Fitting a minibinder to D-aminoacyl-tRNA deacylase

The surface this binder covers on D-aminoacyl-tRNA deacylase, from Photorhabdus laumondii, is an exposed strand edge beside a patch of nonpolar side chains. The 63-residue minibinder pairs its second strand with that edge through backbone hydrogen bonds and lays its helix alongside. All structures and outcomes here are computed, not measured.

Target sequence: MIALIQRVTQANVVVKNEVVGEIGHGLLVLLGVEKGDDQQKAKRLCEKVIGYRIFSDEQDKMNLNVQQIGGSLLVVSQFTLAADTQKGMRPSFSGGAAPDKADELYRYFVEQCRQSGVKTEIGRFAADMKVSLTNDGPVTFWLQV

Starting binder: RRRSWVVEKEFTDTAEMIDYAMEVDRLYWSDPDVRRARILDMEMEIDGNGNATYTVRVRYVSR

Backbone model:
Amino acid sequence: MIALIQRVTQANVVVKNEVVGEIGHGLLVLLGVEKGDDQQKAKRLCEKVIGYRIFSDEQDKMNLNVQQIGGSLLVVSQFTLAADTQKGMRPSFSGGAAPDKADELYRYFVEQCRQSGVKTEIGRFAADMKVSLTNDGPVTFWLQV
Amino acid sequence: RRRSWVVEKEFTDTAEMIDYAMEVDRLYWSDPDVRRARILDMEMEIDGNGNATYTVRVRYVSR
């Protein structure tokens, strides 16, 4: 399971001219569900995303995670993240999961994030989405389990 | 004074977008005093099948 995370000052998802998810300071999370993923991998990836220390403390050092700064997550499903990166960017034995499995594990990932006490907004699975973000410094990270 | 400029790039391949974003981040960290490149914002149009167009705006600073 793959998360491409970006630190943002704000981000939103628009479907049919309606904002369906919106955050301020936090992370945009592009989630790719791979073949062979399960709930245990989703839980581990959630822990890695929330625990990743990429927010500046009072001494301008990246020592804080999204939870410690009271930030939010915007989680957007992007199955091509798993498929496209197979072409030699990452060691991978997988392509993207089937849509039903991807939706199940996407929802489970989001539930794990919410159970951790982090405000978690979502896109709309399998919808035409317009995602916009303002980057909070160039902090783009690939996390995989 | 150092000059800066903004470049807008479009991608339809997710791997190419990621490669570009990671290279911009590498330039950002290569000189922490100058911050030679940084992502400003990104827009993504993702259809119901996961096909996407990525638009990435980057600020560059001359050496």

Each trial mutates the incumbent, the best binder so far.

What does E8N+L27I+I46F+Y60R do? Only the binder's Ile46 has steady contacts, pairing backbones with target Met129 and resting against it. The design ranks far worse. The model cannot place it reliably, so contacts offer no explanation.

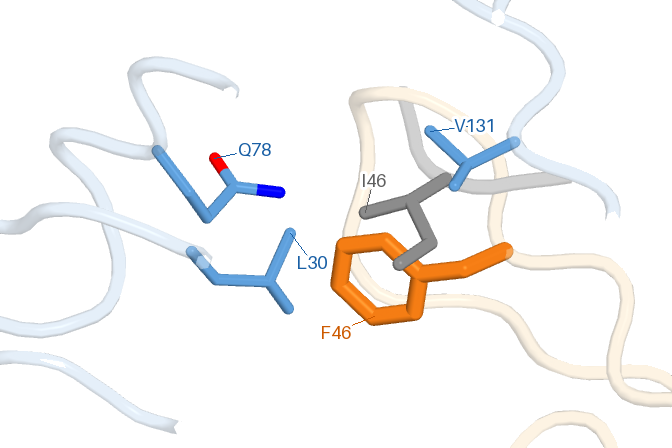
I46F near target Leu30, Gln78 and Val131, with the old binder overlaid on the new pose, the old side chain gray, the new orange and target residues blue. Each close-up shows one of several predicted models, with close polar atoms joined by dashes; some don't hold up in repeat predictions, and the text doesn't count them.

How does A15Y+I18F+I46N fare? Besides Ile46, it replaces two helix residues: Ala15, against target Asp84 and Met89, and Ile18, against target Leu4 and Trp142. Predicted binding is much weaker, with no dependable pose. The rings may crowd the helix face, or polar asparagine may suit its nonpolar neighbourhood poorly.

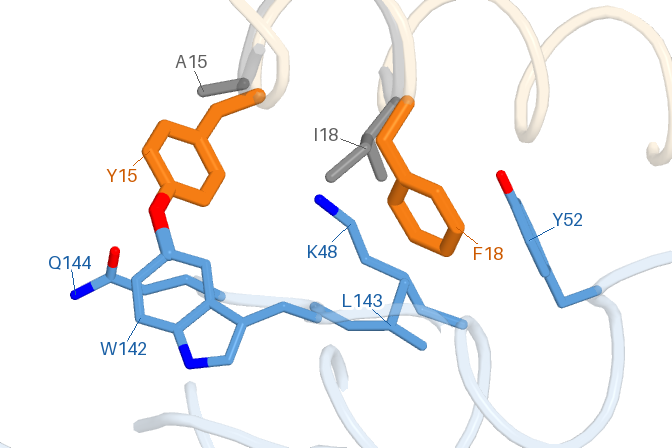
I18F and A15Y with target Lys48, Tyr52 and Trp142, the old binder overlaid on the new pose.

What comes of A21V+I46L+N49R+V56I? In the binder, Ala21 and Val56 lack steady contacts, Ile46 meets target Met129, and loop residue Asn49 grazes target Phe79. The design ranks about the same, so the incumbent stays. Leu46 keeps isoleucine's contacts and Val21 reaches target Thr140, a gain perhaps offset by lost hydrogen bonds to target Thr140 and Asp128.

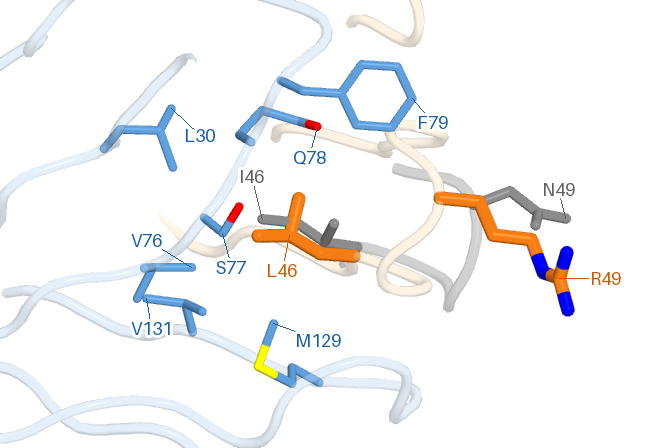
I46L and N49R with target Gln78, Phe79, Met129 and Val131.

And R36L+A37P+I46F+N49R? This revisits binder positions 46 and 49, adding Arg36 and Ala37, which make no lasting target contact. Predicted binding is essentially unchanged, and nothing is kept. Phe46 spreads across target Leu30, Val76, Gln78, Met129 and Val131, so a ring can fit here, but hydrogen bonds to target Gln78 and Thr80 disappear, possibly cancelling the benefit.

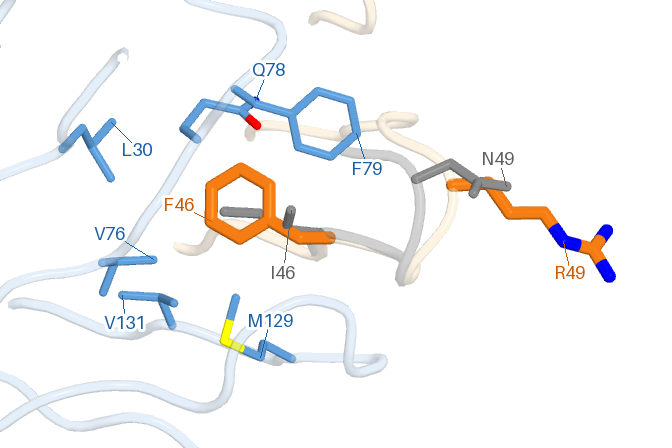
I46F and N49R with target Leu30, Val76, Phe79 and Met129.

What happens with D25L+M42E+I46L? The helix's Asp25 hydrogen-bonds to target Thr140, while the strand's Met42 and Ile46 lie against target Leu133 and Met129. By the model, this design is far less likely to bind, and its placement is uncertain. Leucine's side chain cannot make aspartate's hydrogen bonds, and a charge beside Leu133 may be costly.

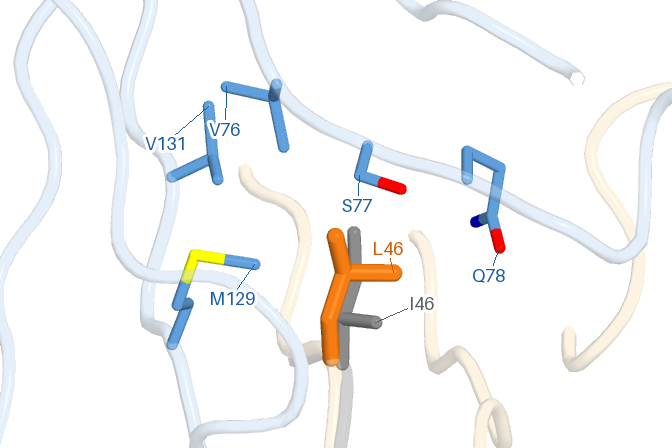
I46L with target Val76, Met129 and Val131.

Where does D25E+E43R+E45D land? Binder Asp25 touches target Pro138 and Thr140, and the strand's Glu43 and Glu45 only brush target Lys130 and its neighbours. It ranks better and becomes the incumbent. Glu25 keeps the hydrogen bonds while lying along target Pro138, Val139 and Thr140, and Asp45 forms a salt bridge with Lys130. Elsewhere, binder Arg38 gains a hydrogen bond to target Gly137. Glutamate's extra reach and the new charge pair may both help.

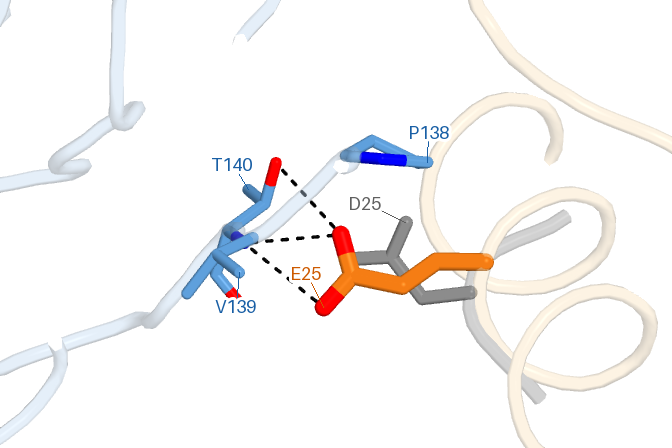
D25E with target Pro138, Val139 and Thr140.

What about E25D+M42E+I46F? It shortens the acid that holds target Thr140 and replaces the side chains on target Leu133 and Met129. The result is predicted to bind much worse, and no trustworthy pose emerges. Since Asp25 and Phe46 have been tolerated together, suspicion falls on binder Glu42.

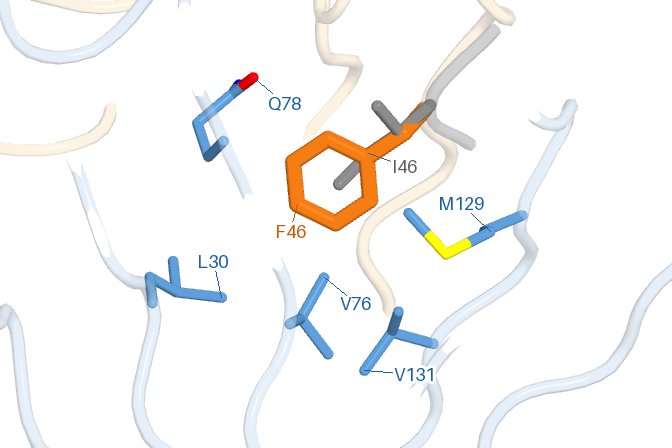
I46F with target Leu30, Val76, Met129 and Val131.

How does M22F+R36L+M42Q+I46L compare? Binder Met22 leans on target Thr140, Met42 on Leu133, and Ile46 on Gln78 and Met129, while Arg36 has no steady partner. It ranks far worse. Without a reliable pose, the cause remains open.

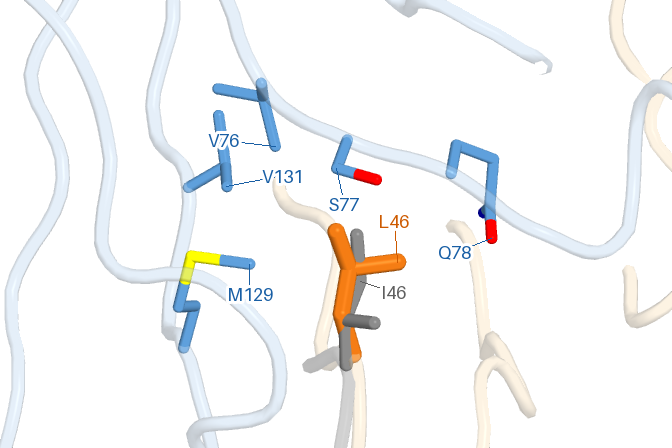
I46L with target Gln78, Met129 and Val131.

What follows from A15N+E25H+R38N+L40D? Binder Ala15 skims target Asp84 and Thr85, while Glu25, Arg38 and the Leu40 backbone hydrogen-bond to target Thr140, Gly137 and Asn135, respectively. Predicted binding is far weaker. The model settles on no clear arrangement, perhaps because two side chains holding the same stretch of target go at once.

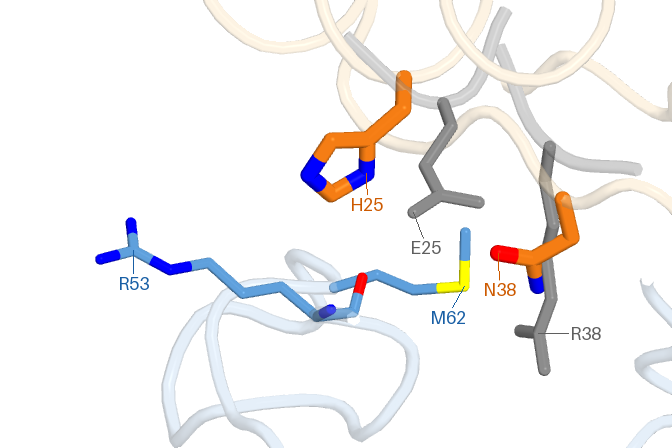
E25H and R38N with target Arg53 and Met62, the old binder overlaid on the new pose.

What does the model make of E25D+M42E+I46L+N49R? The outgoing residues touch target Thr140, Leu133, Met129 and, faintly, Phe79. The design is much less likely to bind, by the model. Binder Glu42 hydrogen-bonds to target Gln6, but binder Trp29 and Arg38 lose their bonds to the target backbone at Pro138 and Gly137. The new bond probably does not repay partly burying a charge, and the shorter Asp25 may add to the loss.

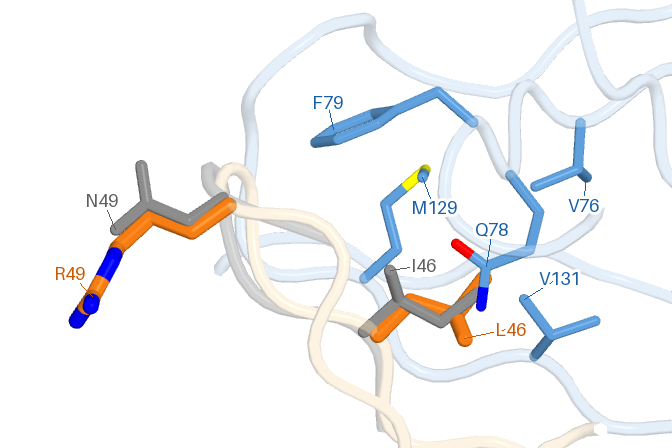
I46L and N49R with target Phe79, Met129 and Val131.

How does M42Q+I46L do on its own? Both old residues pair with the target strand, at Leu133 and Met129. This design ranks worse. Binder Gln42 adds hydrogen bonds to target Gln6 and Asn135, yet binder Tyr28, Trp29 and Arg38 lose contacts with target Gly137 and Pro138, which may matter more.

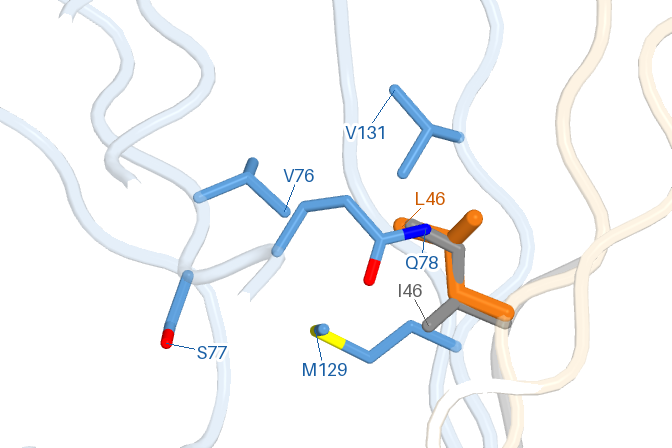
I46L with target Val76, Ser77 and Met129.

And what of M22F+M42Q+I46L+N49R? Beyond the previous pair, it replaces binder Met22, on target Thr140, and Asn49, just reaching target Phe79. Predicted binding is slightly stronger, and all four mutations carry forward. Phe22 and Arg49 keep those same partners, Gln42 bonds as in the previous trial, and the Gly137 and Pro138 contacts survive, though some others go. The recovery points to Phe22, Arg49 or both, but their own contacts do not show why.

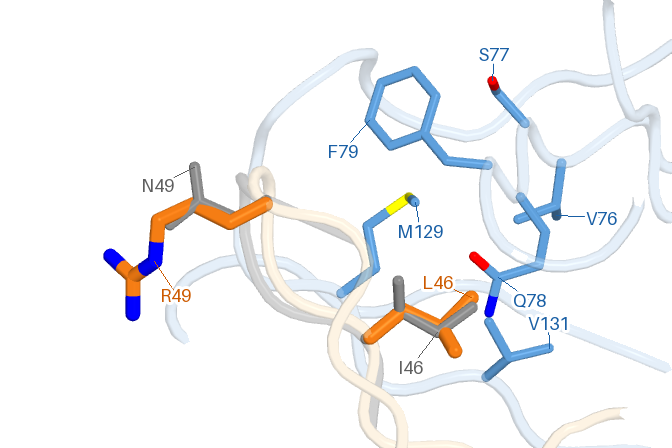
I46L and N49R with target Gln78, Phe79 and Met129.

What is the effect of A21I+D41S? The helix's Ala21 has no steady contact, and the strand's Asp41 lightly touches target Leu133, Thr134 and Asn135. The design is predicted to bind better and takes over as incumbent. Ile21 now rests on target Thr140, binder Phe22 reaches target Phe141, and Ser41 stays peripheral. Fuller helix packing is a plausible cause, although removing aspartate's charge could contribute.

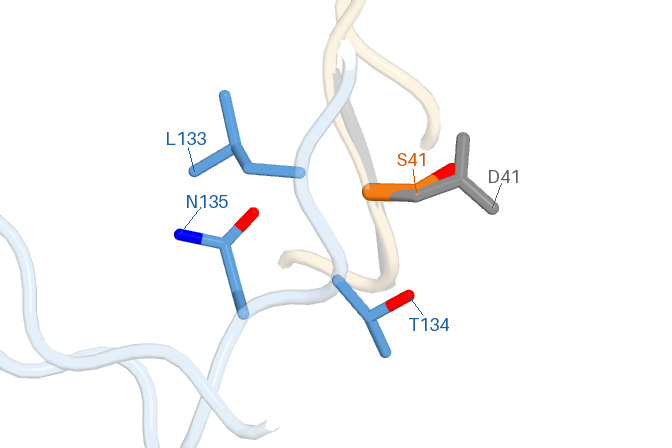
D41S with target Leu133, Thr134 and Asn135.

How does D13S+E25D+Q42M+R43E turn out? Binder Asp13 sits against target Pro91, Glu25 bonds to Thr140, Gln42 bonds to Gln6 and Asn135, and Arg43 grazes Val131 and Ser132. It ranks worse. Glu43 gains a salt bridge with target Lys130, but Ser13 loses contact, Asp25 retains only target Pro138, and Met42 lacks glutamine's side-chain bonds. Those losses likely outweigh the added charge pair.

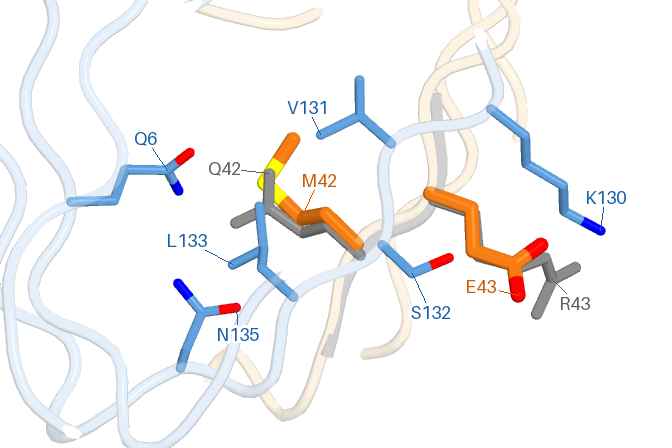
Q42M and R43E with target Gln6, Lys130, Leu133 and Asn135.

The best design overall carries A21I+M22F+D25E+D41S+M42Q+E43R+E45D+I46L+N49R. It ranks far better than the start, and its interface is predicted with confidence.

Final binder: RRRSWVVEKEFTDTAEMIDYIFEVERLYWSDPDVRRARILSQRMDLDGRGNATYTVRVRYVSR

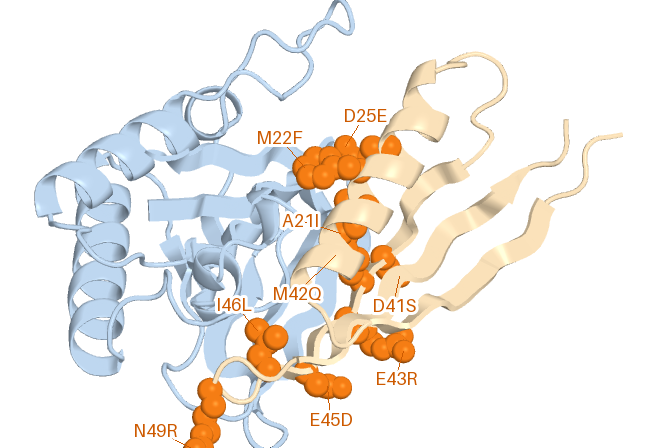
The final complex, with the target pale blue, the binder pale orange and side chains that differ from the start as orange spheres.

The predictions favor a binder strand whose positions 40, 42, 44 and 46 pair with target Asn135, Leu133, Val131 and Met129. It carries nonpolar side chains at 44 and 46, an acid at 45 for target Lys130, and uncharged methionine or, depending on accompanying mutations, glutamine at 42. On the helix, they favor nonpolar bulk at 18, 21 and 22 against target Leu4 and Thr140 through Trp142, with glutamate at 25 bonding to Thr140. Because mutations come in groups, these preferences are inferences. The predictions weigh against glutamate at binder position 42, removing the acid at 25, and loosening the hold of binder Tyr28, Trp29 and Arg38 on target Gly137 and Pro138.